Side-chain replacements in an antibody against a HicB antitoxin

The target is a HicB family antitoxin of a type II toxin-antitoxin system from Pleurocapsales, possibly a single domain of the protein.

Target sequence: MDSLKYKIVIQWSNEDNCFLVSLPDFADEQQWVTHGETYQEALENAIEVMDILVEIYQEKGKALPVANTLYNSVA

The site spans a helix running through E41 to I56, strand residues including C18, L20 and V33 to H35, and adjoining loops. The binder is an antibody Fv whose heavy chain (HC) and light chain (LC) are numbered sequentially. Residues without a chain label belong to the target.

Starting design: VH: QVQLVQSGAEVKKPGASVKVSCRASGYTYKAYYIHWVRQAPGQGLEWMGWSDSNSGTTNYTQKFQGRVTLTTDTSINTAYMELSRLRPDDTAVYYCARGLKIFADSGRLYPWGQGTLVTVSS VL: QSVLTQPPSASGSPGQSVTISCTGTSNDIGRDDYFSWYQHHPGKAPKLMIYEVSVRPSGVPDRFSGSKSGNTASLTVSGLQAEDEADYYCNSGNRKYEYVFGGGTKLTVL

Here is the predicted structure of the unmutated complex.
Amino acid sequence: MDSLKYKIVIQWSNEDNCFLVSLPDFADEQQWVTHGETYQEALENAIEVMDILVEIYQEKGKALPVANTLYNSVA
Amino acid sequence: QVQLVQSGAEVKKPGASVKVSCRASGYTYKAYYIHWVRQAPGQGLEWMGWSDSNSGTTNYTQKFQGRVTLTTDTSINTAYMELSRLRPDDTAVYYCARGLKIFADSGRLYPWGQGTLVTVSS
Amino acid sequence: QSVLTQPPSASGSPGQSVTISCTGTSNDIGRDDYFSWYQHHPGKAPKLMIYEVSVRPSGVPDRFSGSKSGNTASLTVSGLQAEDEADYYCNSGNRKYEYVFGGGTKLTVL
């Protein structure tokens, strides 16, 4: 239930006639990992896939990717 | 144990409708699709469509568009396939199968239900 | 018609190897890595034997193997046993999870 901070890219594909989802922080995964018929559906699928990947990595003892976040705060 | 259990065999007359249930257990139901596949006597496997166990969104093959309705009741982890305006050539065993939402595992339908024979005869 | 072409039948004697092919007939059928194989005994549910071209799920004997060259996937069954007699279907899909099955191959163990 903790919020994950990985990038999600949702991009329309004319070839597939749907939105494709990329999880760029997961460098070992394929460029496109899931889809959606709408932005909302693509986002929901992205979150579900991300949760599954985190579980798989933990089961295999594989390090989770480091999230590429914008701007670290400096006091 | 991951399992899909389908409702029992049905005998229908042409023009009627049938609704087959597929109850899931042993996994996080909402995280997957349920696919429906049928096999008529002497024929191969034929993919009909899927439903998203979370959103209820569906995708049907064009052959069944307008006659098939796939639904889900997430409160009881159950998917349904309803086929309307039945014809004798709809006689088949209908299977449900769980599918992942990850492209790398595309085509990985596991587990399958035991199948439901639907016979359409006058 | 199916866009995945399989031979309608194949046969071998116990202990031999047999290979079943599955060829896509169009460049718009699936991605190269999305081939899977199902074993189907009459009266039972289909069983996933191979996914992602060559990956065996847990519980599938290592005498089943999969491979691909271009748009043709192959299922090889080595050390044939009587229980291997079944129908075998390849499967491919697209990015909307719209699947197509091959026409099936009836494997007879002589």

All structures and binding effects described here come from prediction rather than measurement. Each design is compared with the incumbent, the best one so far.

The first design makes the replacement HC S106→Q in CDR-H3, where serine has no persistent target contact. It leaves the predicted hold on the target as it was. Glutamine finds no partner either, and the incumbent stays.

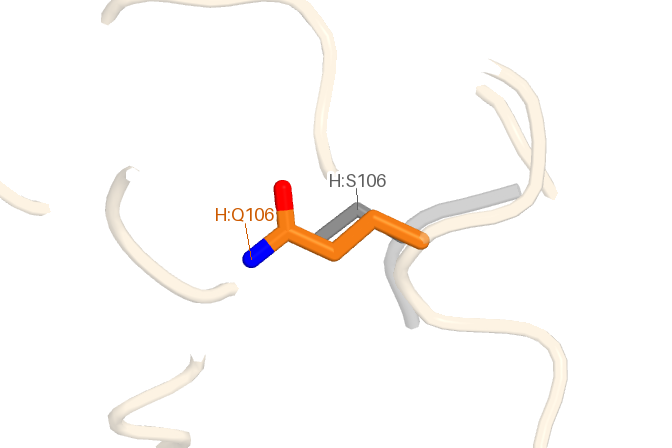
HC S106→Q has no target residue near enough to draw; close-ups show old side chains in gray, new ones in orange and target residues in blue. Throughout, dashed lines are the polar contacts of just the one model drawn; the description keeps to bonds found in a majority of the models.

HC K30→T replaces a CDR-H1 lysine that grazes E48. Were the binder to adopt it, the predicted result would be a loss of binding, so it is not kept. The variant has no reliable pose, which leaves the cause uncertain.

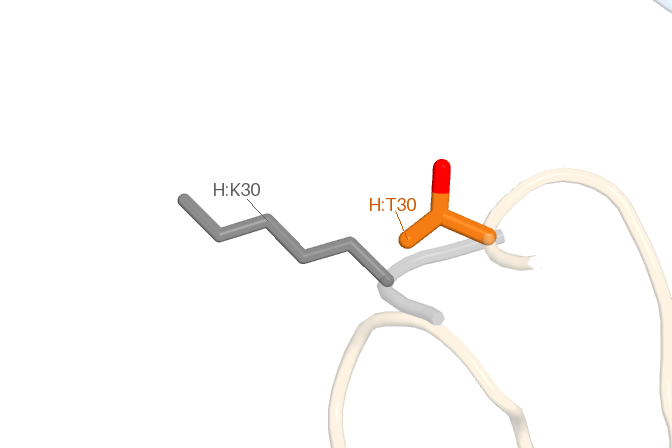
HC K30→T, with no target residue in drawing range.

HC K101→R and HC F103→L come together in CDR-H3. The lysine forms a salt bridge with E48, while the phenylalanine lies against L20 and W32 to H35 and shares a backbone hydrogen bond with V33. Predicted binding deteriorates, and both are dropped. With no dependable pose, the loss cannot be assigned to either.

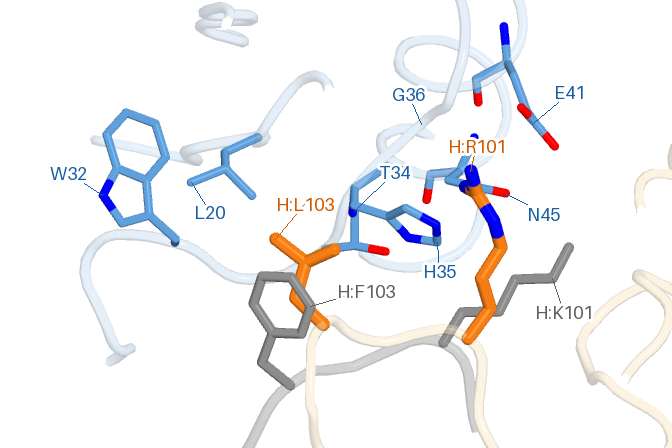
HC K101→R and HC F103→L, laid onto the earlier pose, with L20, W32, T34, H35, E41 and N45.

The next design pairs HC Y33→I, at a CDR-H1 position without stable target contact, with LC K96→V, where a CDR-L3 lysine rests on C18. It plausibly binds worse, by prediction, and is set aside. Its pose is unresolved, and either replacement could be responsible.

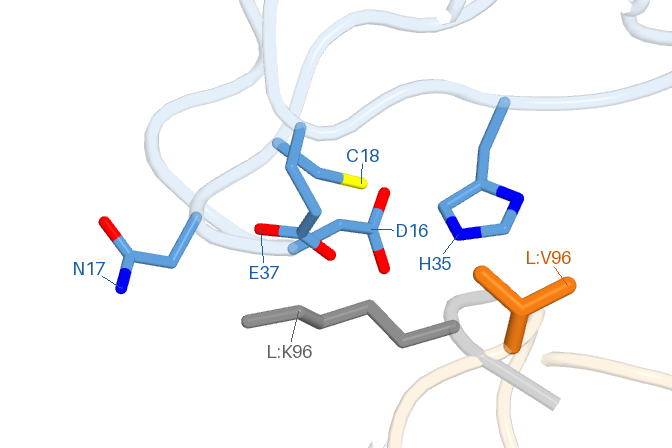
LC K96→V, laid onto the earlier pose, with D16, N17, C18, H35 and E37.

HC Y33→S alters the same tyrosine alone. With it introduced, the computed affinity falls, and the incumbent stands. No trustworthy pose emerges, and the tyrosine's lack of lasting contacts leaves the loss unexplained.

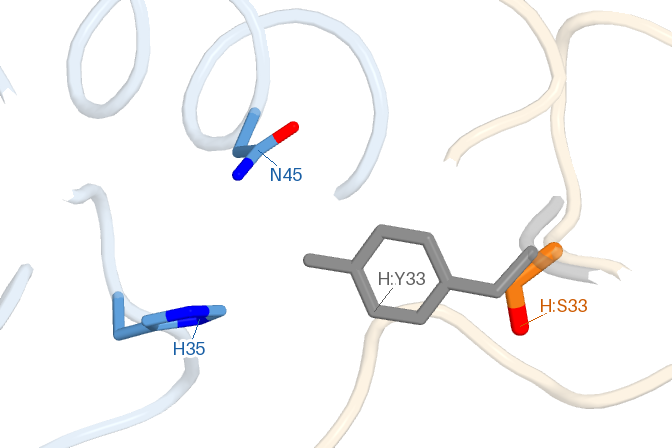
HC Y33→S, laid onto the earlier pose, with H35 and N45.

HC Y33→T is combined with HC I102→L, where a CDR-H3 isoleucine packs against V49 and I52. The pair leaves the predicted hold about the same and is not adopted. The pose is uncertain, but evidently not every design lacking the tyrosine is penalized.

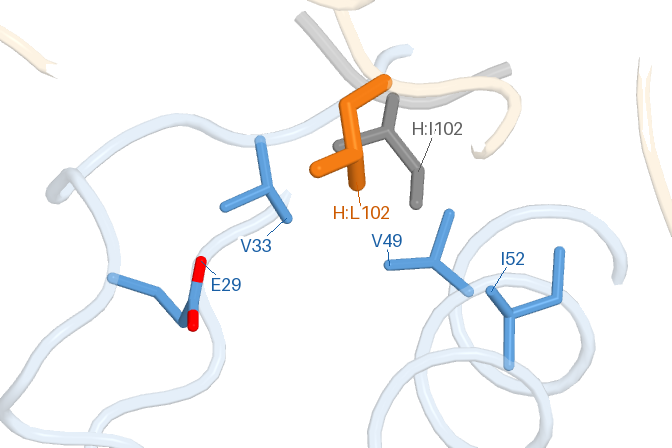
HC I102→L, with E29, V33, V49 and I52.

HC Y33→R accompanies LC R95→A, which removes a CDR-L3 arginine that lies against D16 and L20 and forms a salt bridge with D16. Were both adopted, binding would be expected to weaken, so neither is retained. Alanine cannot pair with an acid, but the second replacement and an unreliable pose prevent firm attribution.

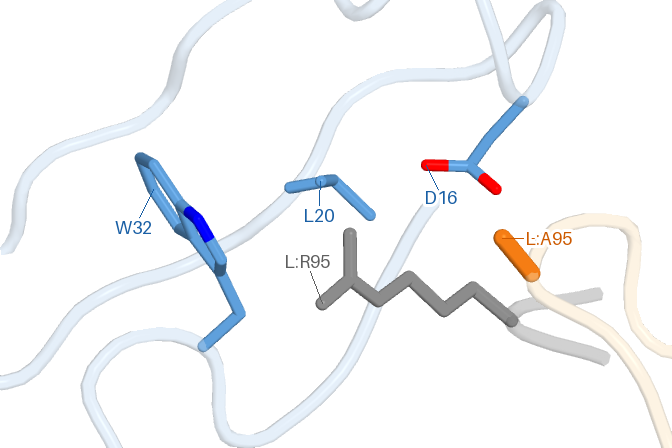
LC R95→A, laid onto the earlier pose, with D16, L20 and W32.

LC Y34→R changes a CDR-L1 tyrosine that only brushes Q30. Modelled binding remains comparable, and the starting design is still the incumbent. The arginine cannot be placed with confidence, though the result suggests that the tyrosine's glancing contact matters little.

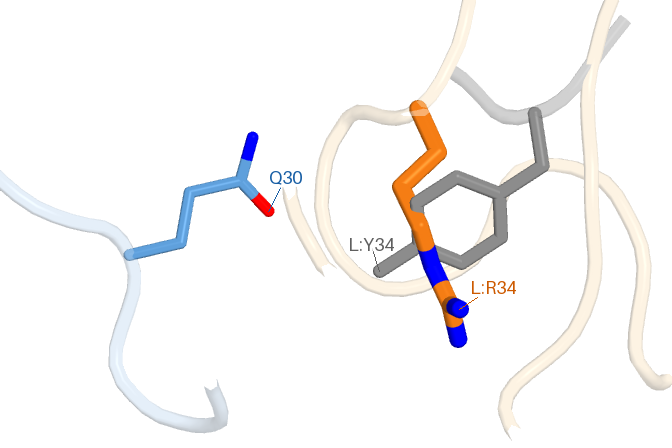
LC Y34→R, with Q30.

HC A31→K in CDR-H1 is paired with LC Y97→F in CDR-L3. The alanine scarcely reaches I52, and the tyrosine rests on H35. This design is predicted to bind far better and becomes the incumbent. The lysine forms a salt bridge with E55, and the phenylalanine packs against T34 as well as H35. A long cationic side chain suits the acidic helix, and a ring without its hydroxyl may settle more easily on the strand, but their contributions cannot be separated.

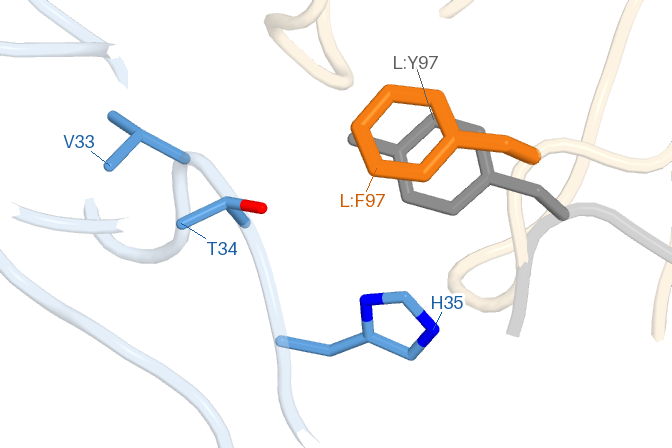
LC Y97→F, with V33, T34 and H35.

LC R95→K keeps the positive charge at the position that engages D16 and L20. With it introduced, the predicted affinity falls, and arginine is retained. Lysine only skims E15 and D16, while LC R31 loses a salt bridge with E15 and LC K96 leaves C18. New hydrogen bonds from HC S55 and HC T57 to E41, and from HC K101 to N45, do not compensate. Charge alone seems insufficient, perhaps because arginine's flat guanidinium group can both pack and pair with a carboxylate.

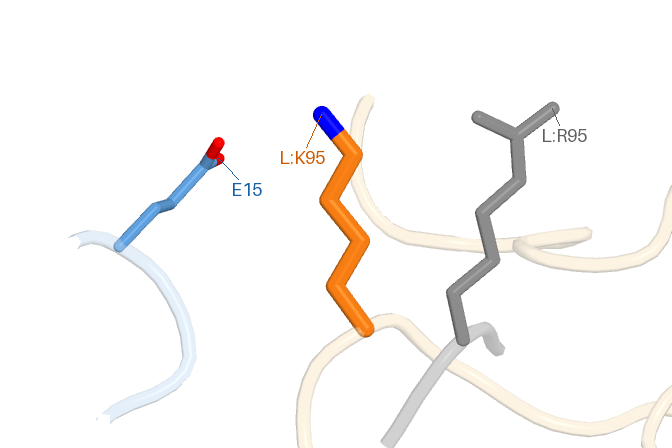
LC R95→K, with the old binder laid onto the new pose and E15 drawn.

HC F103→I replaces the ring that covers L20 and W32 to H35. It leaves the predicted hold tighter and is carried forward. Isoleucine keeps the packing on W32, V33 and T34 and the backbone hydrogen bond with V33, while giving up L20 and H35. Beta-branched residues favor an extended backbone, which may steady this strand-like pairing. Leucine lacks that branch, although its earlier result is confounded by HC K101→R.

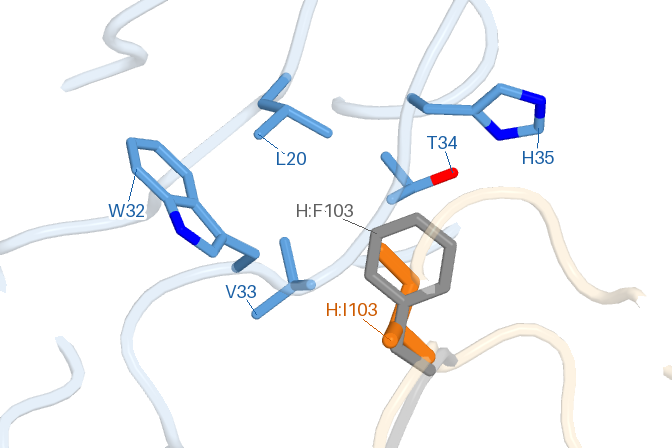
HC F103→I, with L20, W32, V33, T34 and H35.

HC I102→L now appears alone, at a position that in this incumbent touches V49 and L53. Were the binder to take it on, the computed result would be weaker binding, so isoleucine stays. Leucine meets the same residues, but HC A104 loses Q30, while HC Y33 gains a hydrogen bond to H35 and HC K101 one involving the backbone to T34. The loop may be resettling less favorably, though the neutral result alongside HC Y33→T suggests that any penalty depends on context.

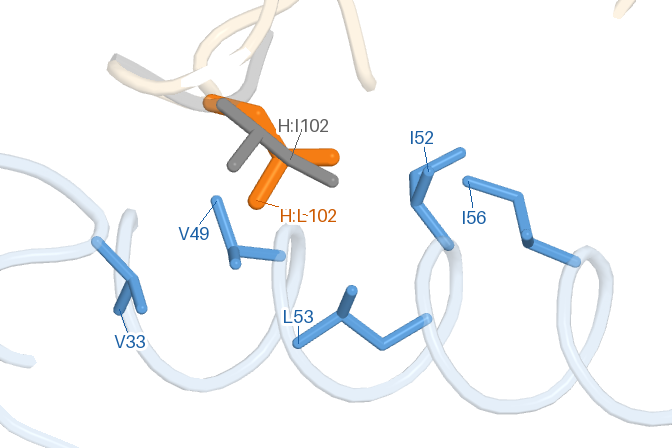
HC I102→L, with V33, V49, I52, L53 and I56.

LC D32→Y replaces a CDR-L1 aspartate that makes no consistent target contact. Predicted binding improves, and this design becomes the incumbent. The tyrosine forms a hydrogen bond with D16. The gain probably reflects that bond, the removal of a negative charge near the acidic E15 and D16, or both.

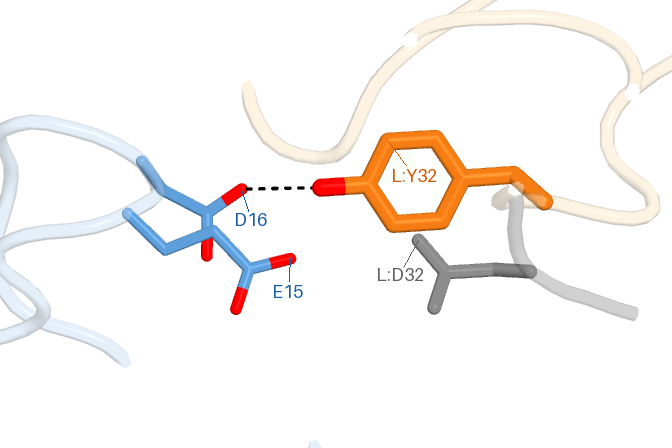
LC D32→Y, with E15 and D16.

HC D52→N in CDR-H2 is combined with HC S106→Q. The aspartate sits close to the like-charged E48, and the serine still has no regular partner. The design plausibly binds about the same, according to the prediction, and is not kept. Asparagine lightly touches N45, glutamine remains unengaged, and HC N54 and HC T57 gain packing on E48 and E41. However, LC Y32 loses its hydrogen bond to D16, which may offset any relief of repulsion.

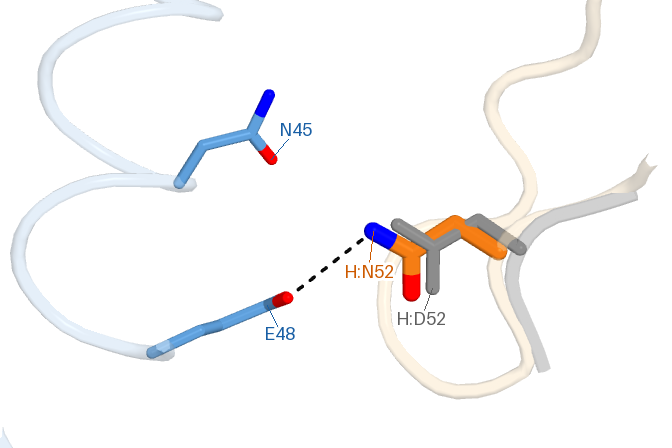
HC D52→N, with N45 and E48.

LC R95→G removes the side chain that contacts D16 and L20. With it introduced, the predicted affinity falls sharply, and the replacement is rejected. Glycine hardly meets D16, and the pose shifts. HC K31 abandons I52 and E55 for a salt bridge with D51, HC D52 exchanges E48 for an equally unfavorable neighbor in E41, and HC T57 gains a hydrogen bond to E41. Together with the alanine and lysine designs, this suggests that the arginine helps position the whole binder.

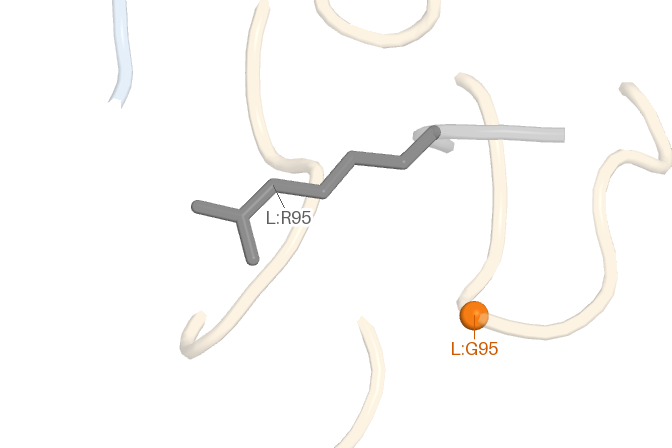
LC R95→G, with the old binder laid onto the new pose and no target residue in drawing range.

HC K30→T returns in the current incumbent, where the lysine again grazes E48. It leaves the predicted hold essentially unchanged and is not adopted. Threonine makes similarly slight contact with E48. The earlier penalty therefore seems specific to the starting design, possibly because HC K31 now supplies a neighboring positive charge.

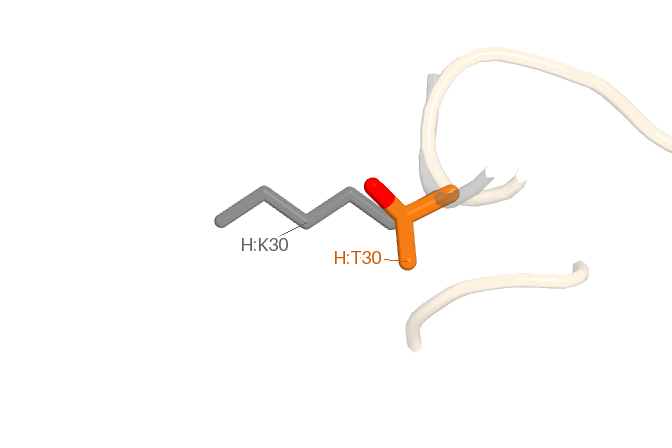
HC K30→T in the later incumbent, with no target residue in drawing range.

The best design overall carries HC A31→K, HC F103→I, LC D32→Y and LC Y97→F. It is predicted to bind far better than the starting design, and its interface is modelled with confidence.

Final design: VH: QVQLVQSGAEVKKPGASVKVSCRASGYTYKKYYIHWVRQAPGQGLEWMGWSDSNSGTTNYTQKFQGRVTLTTDTSINTAYMELSRLRPDDTAVYYCARGLKIIADSGRLYPWGQGTLVTVSS VL: QSVLTQPPSASGSPGQSVTISCTGTSNDIGRYDYFSWYQHHPGKAPKLMIYEVSVRPSGVPDRFSGSKSGNTASLTVSGLQAEDEADYYCNSGNRKFEYVFGGGTKLTVL

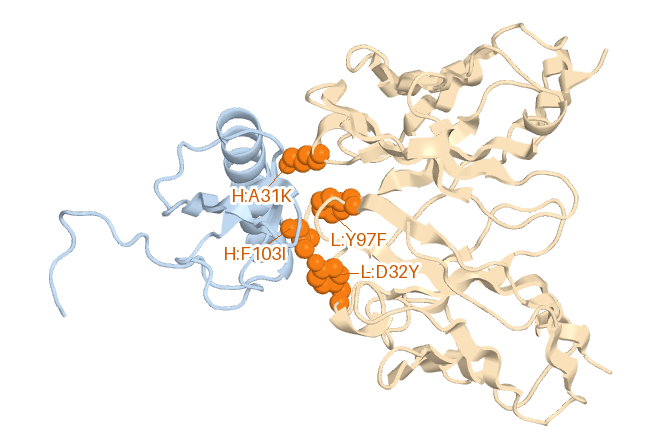
The whole final complex, with the target in pale blue, the binder in pale orange and side chains that differ from the start as orange spheres.

For this target, the predictions favor positive charges and hydrogen-bond donors arranged around a hydrophobic center. The clearest preference is for arginine at LC position 95, against D16 and L20, with LC Y32 and LC R31 engaging D16 and E15 nearby. Lysines meet the other acids: HC K31 pairs with E55, HC K101 with E48 and LC K96 with E37, although none is tested alone. At the center, isoleucine is favored at HC position 102, against the hydrophobic face of the helix, and at HC position 103, where the backbone pairs with V33. The aromatic LC F97 and HC W50 rest on H35.

The predictions argue against replacing LC R95, even with lysine, against serine at HC position 33, and against leucine at HC position 102 in the improved binder. They also prefer tyrosine to aspartate beside the acidic loop, yet the design that neutralizes HC D52 shows no net gain, so removing a like charge need not help if other contacts are lost with it.